A binder at this site had to cover exposed hydrocarbon side chains while also accommodating the charged and polar groups beside them. The site, a helix and a neighbouring loop, belonged to GlcNAc-PI de-N-acetylase from Hyphomicrobiales, and the binder was a nanobody. All structures and binding outcomes here were computed, not measured.

Target sequence: MLQPGDFHHCVIIMAHPDDEILWASSILAAAKKVVLCYGDTADAAVSRGRAALLRDFPLTSVMGLNIRESRSFLTTNWDRPIETAYGIQCGLDRDGYARNFELVAAAIAEHVGEGDLVVTHNPWGEYGHEEHVQVYRAVSALRKERDFRLVVTGYAGDRVLSFMEMNMPRLGHSITLPTDKSLALSLKQHYQKHDSWTWDDGYVWPDQELFYEVTAVDAPLRPVRGPMASLPMNMLLIDGHLPIWHRVLRRSKRTLLVALDRVIGSLRGKR

Starting nanobody: QVQLQESGGGLVQAGGSLRLSCAASGNIFSTNPNGWYRQAPGKEREFVAAILPTGRTLYADSVKGRFTISRDNAKNTVYLQMNSLKPEDTAVYYCASIYYGYWGQGTQVTVSS

Predicted starting complex, target first:
């Protein structure tokens, strides 16, 4: 059963620069290593900013890789999710998405040791981010070769709640830790200094963060019937109270481009 | 600041072969995957092949079985052997250091029918 002390010297593996402070602020200072996989984006200014902020990051445990984001974001049918060996079946850029899995998996293998506690994205991608699911899949696949504890974030957006419930047979007990809001805000300012903060500027961190240990990686997904059971989570209200263009712009400039690509891909895929 | 320099491009008839080389100014290939990408006029840059630090290789479906990527760590050089070349392989070929985000200037490969 997870205890707060188990996170001392943990390894954190996240998809994008900003994910470490958005979803893992409570454990960030205790980590011995933080790997951020997708440093390169379609927006060259953001990519340059990410490179600069990572060279001068205030925590020496944090490193970045310059893997180029795929165009997979917002292209998955989260009502009928299909798991793949490389993440989740997405609607756009499937070859690039699958290829990125190999690059992420190789990098993860260099940074995870026997007996580590590894914290990463959840299998439903927090708010349904295909690259979050891919990073989770790469870490979980390494467990076939190494013995380490796998812990996932407990954040969930409304469109992935059923997929979270389908995953519950794989999860053990949850733990709640106080967020480190002062660290998160200080690091957000570091991102802003380098013109690379692409998340909602008005985002408010919760007082507590929830994590689940993954205890049965290979358990089959549970069919969801009827209303969702009461599950411990950090609920994300990304789509709740704002116009869709506001939510798209708040995520990233690349997120807007991917949203437009998804609409085009959905129309083509209906044939 | 690592620099990548491609060489070995040129004009070749369909069915022929070329070997591309990518030399790095620093020792990065043993700790970082290196890849080859290509871009034809009017098209997006596309993945061709990569070699991981472990020696594992990845190929695009369009080149699998015809192209072979290899690495010489002592020379800090990555090679792309291109066999059975087709006119649709015509492109500028770029070497990349994937984790570090370094790119070469490109070398032209032209396959005549």
């Amino acid at each position: 059963m997870l205890q707060p002390g188990d996170f001392h010297h943990c390894v954190i593996i996240m998809a994008h620069p900003d994910d470490e402070i958005l979803w893992a602020s409570s454990i960030l200072a205790a980590a011995k290593k933080v790997v951020l996989c997708y440093g390169d984006t379609a927006d060259a200014a953001v990519s340059r900013g990410r490179a600069a902020l990572l060279r001068d990051f205030p925590l020496t445990s944090v490193m970045g890789l310059n893997i180029r984001e795929s165009r997979s974001f917002l292209t998955t049918n989260w009502d009928r999710p299909i798991e793949t060996a490389y993440g989740i079946q997405c609607g756009l850029d499937r070859d690039g998405y699958a290829r990125n899995f190999e690059l992420v998996a190789a990098a993860i293998a260099e940074h995870v040791g026997e007996g580590d506690l590894v914290v990463t994205h959840n299998p439903w991608g927090e708010y349904g981010h295909e690259e979050h699911v891919q990073v989770y899949r790469a870490v979980s696949a390494l467990r076939k070769e190494r013995d380490f504890r796998l812990v996932v974030t407990g954040y969930a957006g409304d469109r992935v709640l059923s997929f979270m419930e389908m995953n519950m047979p794989r999860l053990g007990h949850s733990i709640t830790l106080p967020t480190d809001k002062s660290l998160a805000l200080s690091l957000k300012q570091h991102y802003q200094k380098h013109d690379s903060w692409t998340w909602d500027d008005g985002y408010v961190w919760p007082d507590q963060e929830l994590f689940y240990e993954v205890t049965a990686v290979d358990a089959p997904l549970r069919p969801v019937r009827g209303p969702m059971a009461s599950l411990p989570m950090n609920m994300l209200l990304i789509d709740g109270h704002l116009p869709i263009w506001h939510r798209v712009l708040r995520r990233s400039k690349r997120t807007l481009l991917v949203a437009l690509d998804r609409v085009i891909g959905s129309l083509r895929g209906k044939r | 600041q690592v620099q990548l320099q491609e060489s070995g491009g040129g004009l070749v008839q369909a069915g022929g072969s070329l070997r591309l080389s990518c030399a790095a100014s620093g020792n990065i290939f043993s700790t970082n995957p290196n890849g080859w990408y290509r871009q034809a006029p009017g098209k997006e840059r596309e993945f061709v092949a990569a070699i991981l630090p472990t020696g594992r290789t990845l190929y695009a479906d369009s080149v699998k079985g015809r192209f072979t990527i290899s690495r010489d760590n002592a020379k800090n050089t990555v090679y792309l052997q291109m066999n059975s070349l087709k006119p649709e392989d015509t492109a500028v070929y770029y070497c990349a250091s994937i984790y570090y985000g370094y790119w070469g200037q490109g070398t032209q490969v032209t396959v005549s029918s």

Numbering ran sequentially along each chain, with no antibody scheme. The target's helix presented L103, A106 and A107 beside charged R99 and E102, and its loop offered L65, N66 and I67. Each candidate mutated the baseline, meaning the best nanobody so far.

## Candidate 1

I98→L + Y100→R changed CDR3, where I98 rested on target L103 and Y100 grazed target N66. With both applied, predicted binding was greatly reduced. No reliable pose emerged, so contacts could not explain the loss.

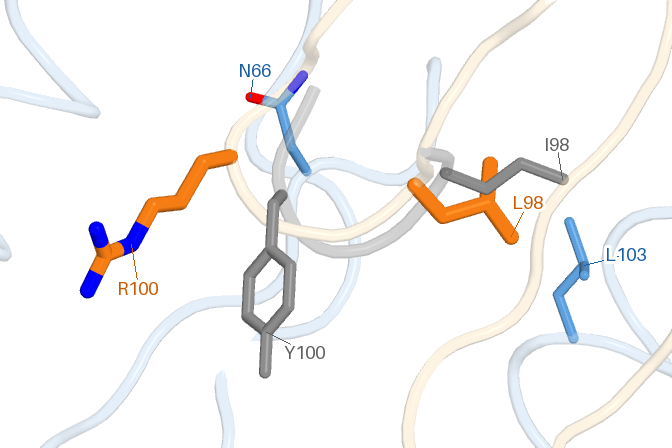
I98→L + Y100→R overlaid on the earlier pose, with old side chains gray, new ones orange, and target N66 and L103 blue. Dashes in these pictures mark polar contacts in a single prediction; only those that persist from model to model count as bonds in the text.

## Candidate 2

P33→S replaced a CDR1 proline lying against target L103. This variant was expected to bind more strongly, and it became the baseline. Serine only brushed L103, but binder L52 gained contact with target A106. Removing the rigid ring may have let the neighbouring loops settle differently.

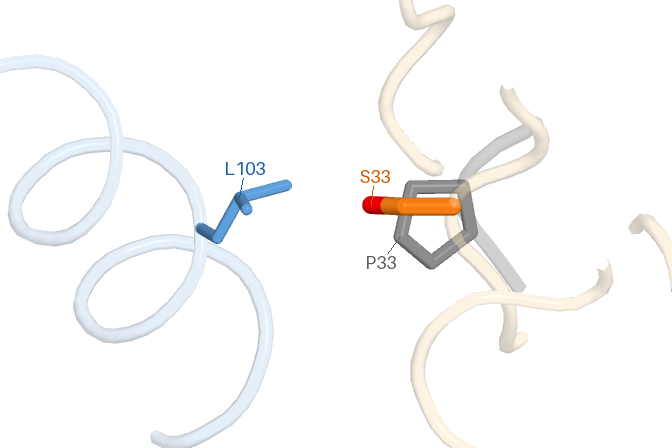
P33→S beside target L103.

## Candidate 3

In T31→S + Y99→R, the threonine had touched target E110. The tyrosine had packed against target L65, I67, L103 and A107 and hydrogen-bonded to the target's backbone. Compared with the baseline, the pair produced much looser predicted binding. The pose was uncertain, but arginine's charge plausibly suited that hydrophobic patch poorly.

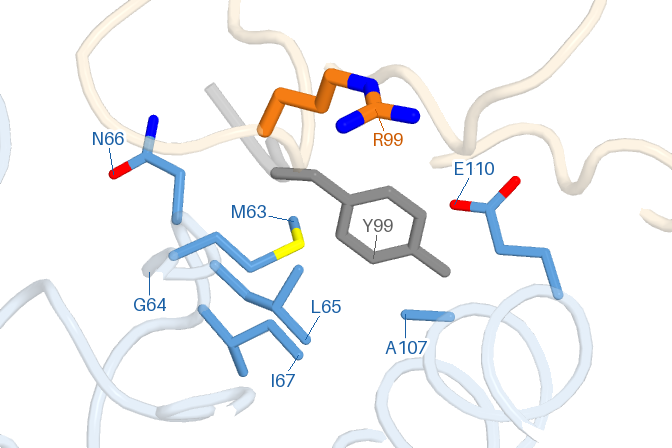
Y99→R with target L65, I67, A107 and E110.

## Candidate 4

N32→S + T57→I + L58→M altered two residues lacking steady target contacts and a CDR2 leucine that touched target E102. With these applied, modelled binding was enhanced, and all three were carried forward. M58 reached target R99, E102 and L103, while binder Y99 gained a hydrogen bond to target N66. Flexible methionine may have fitted the helix better, although its contribution was not isolated.

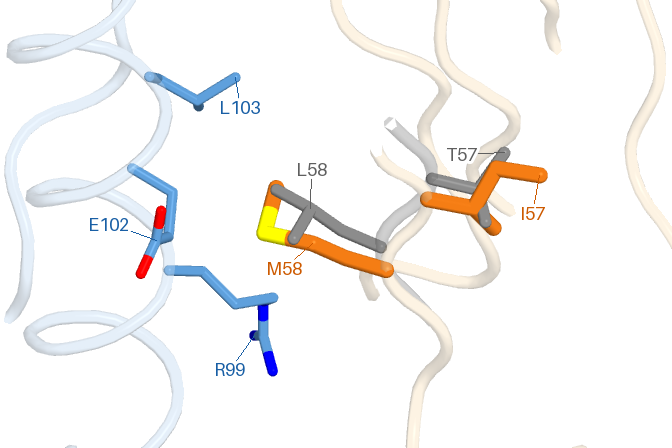
L58→M and T57→I with target R99, E102 and L103.

## Candidate 5

R56→L + Y99→M + G101→L replaced the arginine salt-bridged to target E102, the tyrosine spanning the target's helix and loop, and a glycine grazing target N66. For this variant, expected binding was far weaker than the baseline's. No dependable pose remained. Losing both a charge pair and an aromatic ring probably hurt.

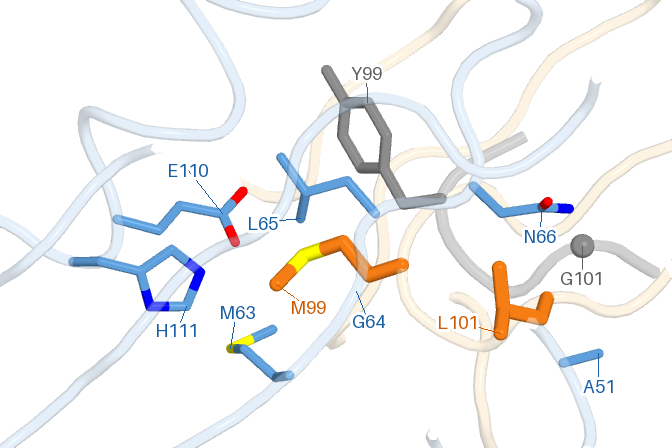
Y99→M and G101→L near target L65, N66 and E110.

## Candidate 6

S33→N exchanged the serine that lightly touched target L103. Relative to the baseline, it produced far looser computed binding. The complex could not be placed confidently, perhaps because a larger polar amide fitted badly beside leucine.

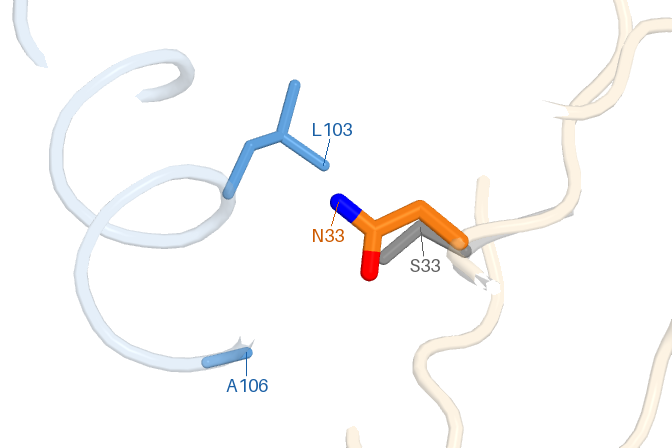
S33→N overlaid on the earlier pose, near target L103 and A106.

## Candidate 7

I98→L + Y99→F changed two residues contacting target I67 and L103, with the tyrosine also hydrogen-bonding to L103's backbone. With both applied, predicted binding fell sharply, leaving no trustworthy pose. Both replacements were hydrophobic, suggesting that side-chain branching, the tyrosine hydroxyl, or both mattered.

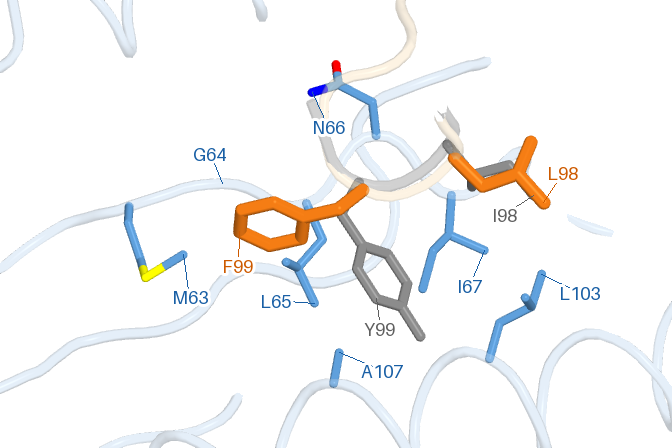
I98→L + Y99→F overlaid on the earlier pose, with target L65, I67, L103 and A107.

## Candidate 8

S33→L + Y99→R + G101→H altered the tyrosine in the hydrophobic patch and two small residues that skimmed target L103 and N66, respectively. This variant was expected to bind much more weakly than the baseline. Its pose was unresolved; added bulk or charge among hydrocarbons could have been responsible.

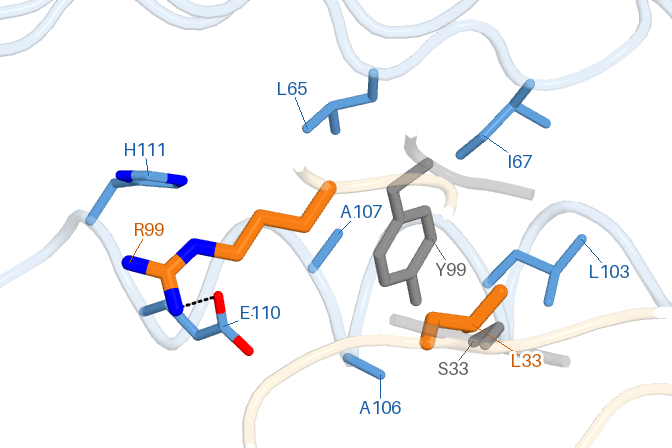
Y99→R and S33→L with target L65, I67, L103 and A107.

## Candidate 9

S33→G + L52→R + M58→N changed residues facing the helix. S33 grazed target L103, L52 met target E102 and A106, and M58 covered target R99, E102 and L103. Against the baseline, these produced much looser modelled binding, without a convincing pose. Making two hydrophobic side chains polar may have undone the packing.

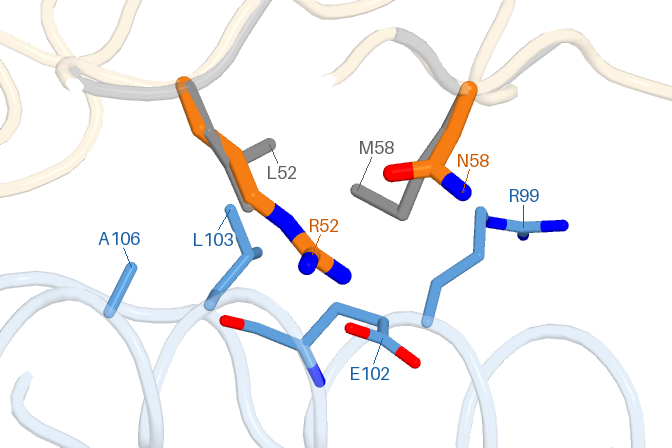
L52→R and M58→N overlaid on the earlier pose, with target R99, E102, L103 and A106.

## Candidate 10

G101→Y replaced the CDR3 glycine in faint contact with target N66. With it applied, predicted binding was greatly reduced. No reliable contacts could be read. There may have been too little room for a ring, or the loop may have needed glycine's flexibility.

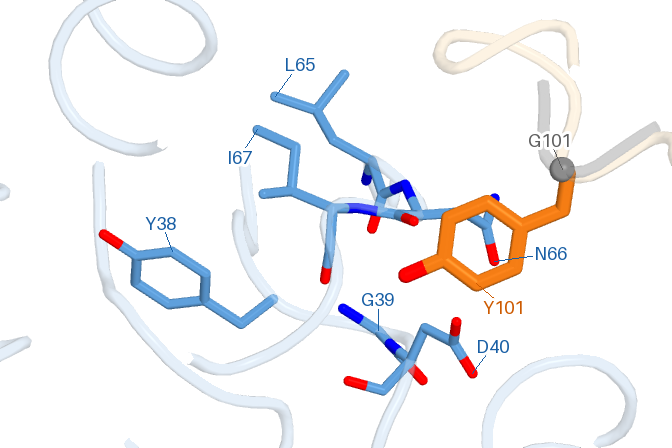
G101→Y overlaid on the earlier pose, near target Y38, D40 and N66.

## Candidate 11

S33→P + M58→L + G101→N restored two starting residues and changed the glycine near target N66. S33 had brushed target L103, and M58 had spanned target R99, E102 and L103. Expected binding was weaker than the baseline's.

P33 packed against target L103, and N101 hydrogen-bonded to target N66. However, L58 missed target R99, and binder Y99 lost one hydrogen bond to N66. The gains apparently did not repay the losses.

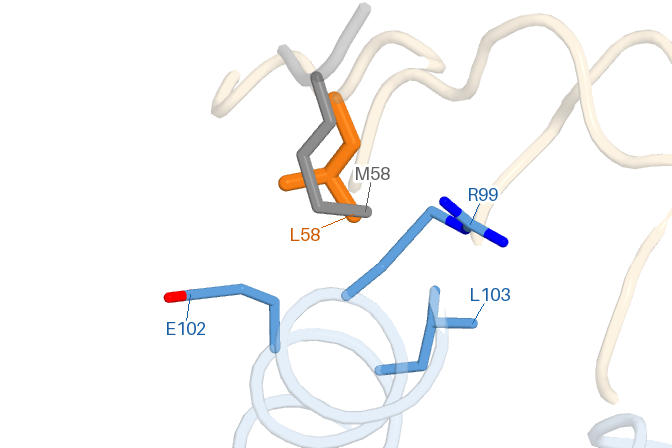
M58→L with target R99, E102 and L103.

## Candidate 12

S33→R + R56→S changed the serine beside target L103 and the arginine paired with target E102. Compared with the baseline, they produced far looser predicted binding and no credible pose. Crowding near L103 and loss of the salt bridge were both plausible causes.

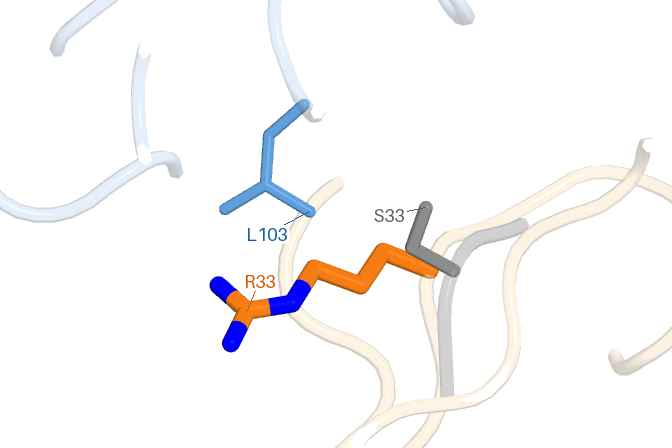
S33→R overlaid on the earlier pose, beside target L103.

## Candidate 13

R56→K + G101→Q exchanged the charge partner of target E102 and the glycine next to target N66. With both applied, computed binding dropped steeply, and the pose became uncertain. Because lysine kept the positive charge, glutamine seemed the likelier cause.

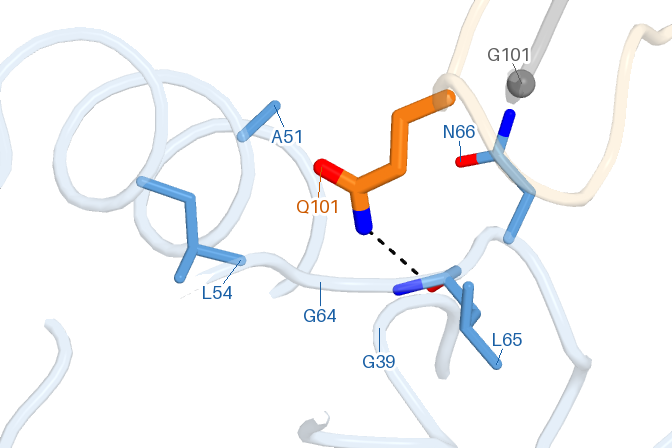
G101→Q near target G64, L65 and N66.

## Candidate 14

In M58→L + I98→L, the methionine had touched target R99, E102 and L103, and the isoleucine target I67 and L103. Expected binding was far weaker than the baseline's, with no dependable pose. Earlier designs had docked with L58, which pointed toward I98→L.

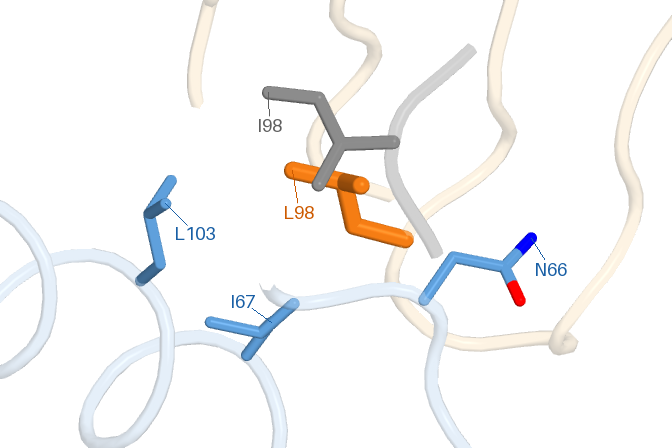
I98→L with target N66, I67 and L103.

## Candidate 15

R56→K + Y100→H replaced the arginine that packed and paired with target E102 and the tyrosine grazing target N66. Relative to the baseline, they produced tighter predicted binding, and both were kept.

K56 preserved the salt bridge, H100 still only brushed target N66, and binder Y99 lost its backbone-to-backbone hydrogen bond with that residue. These contacts did not explain the gain, though lysine's acceptance here further implicated G101→Q in candidate 13.

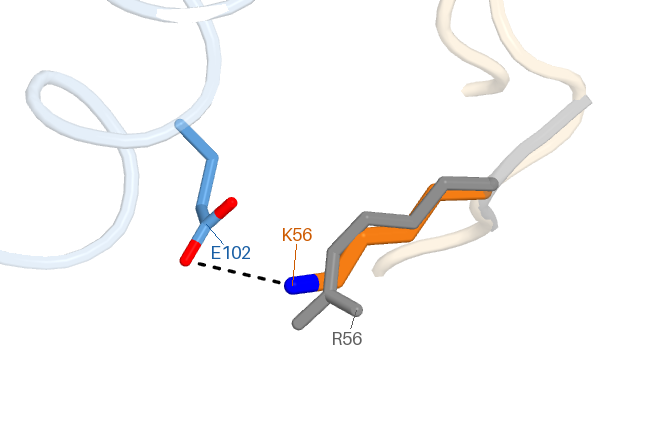
R56→K beside target E102.

## Candidate 16

I98→L alone changed the isoleucine resting on target L103. With it applied, modelled binding was greatly reduced, and no reliable pose remained. This isolated the mutation shared by candidates 1, 7 and 14. Since leucine and isoleucine are isomers, shape probably mattered: branching next to the backbone may have supported CDR3's conformation.

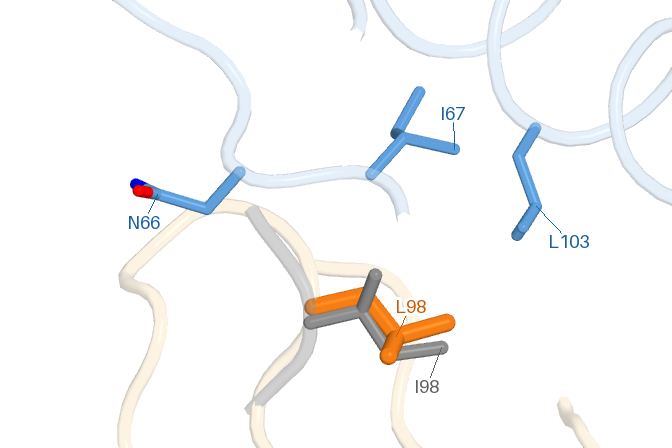
I98→L overlaid on the earlier pose, with target N66, I67 and L103.

## What the predictions favored

Candidate 15 was the best design, predicted to bind far better than the start. It carried N32→S + P33→S + R56→K + T57→I + L58→M + Y100→H.

Final nanobody: QVQLQESGGGLVQAGGSLRLSCAASGNIFSTSSNGWYRQAPGKEREFVAAILPTGKIMYADSVKGRFTISRDNAKNTVYLQMNSLKPEDTAVYYCASIYHGYWGQGTQVTVSS

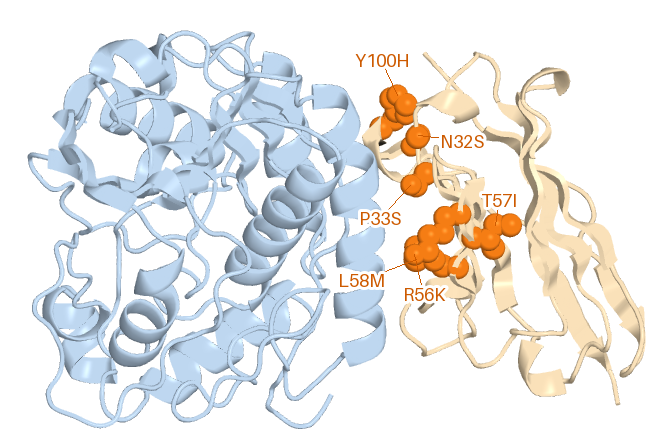
The final complex, with the target pale blue, the binder pale orange, and side chains differing from the start as orange spheres.

The predictions favored binder Y99 across target L65, I67, L103 and A107, combining a hydrophobic ring with hydrogen bonding, and isoleucine beside it at 98. Every candidate replacing either fared far worse, although Y99 was never mutated alone. Along the helix, they favored hydrophobic binder residues (F47 on target R99, L52 on E102 and A106, and M58 across R99, E102 and L103), plus a positive charge at binder 56 facing target E102.

Small residues were preferred at two lightly contacting binder positions, serine at 33 and glycine at 101. The changes to avoid were added bulk at those positions, leucine at 98 and, on the evidence of combined mutations, polar or charged replacements in the hydrophobic contacts.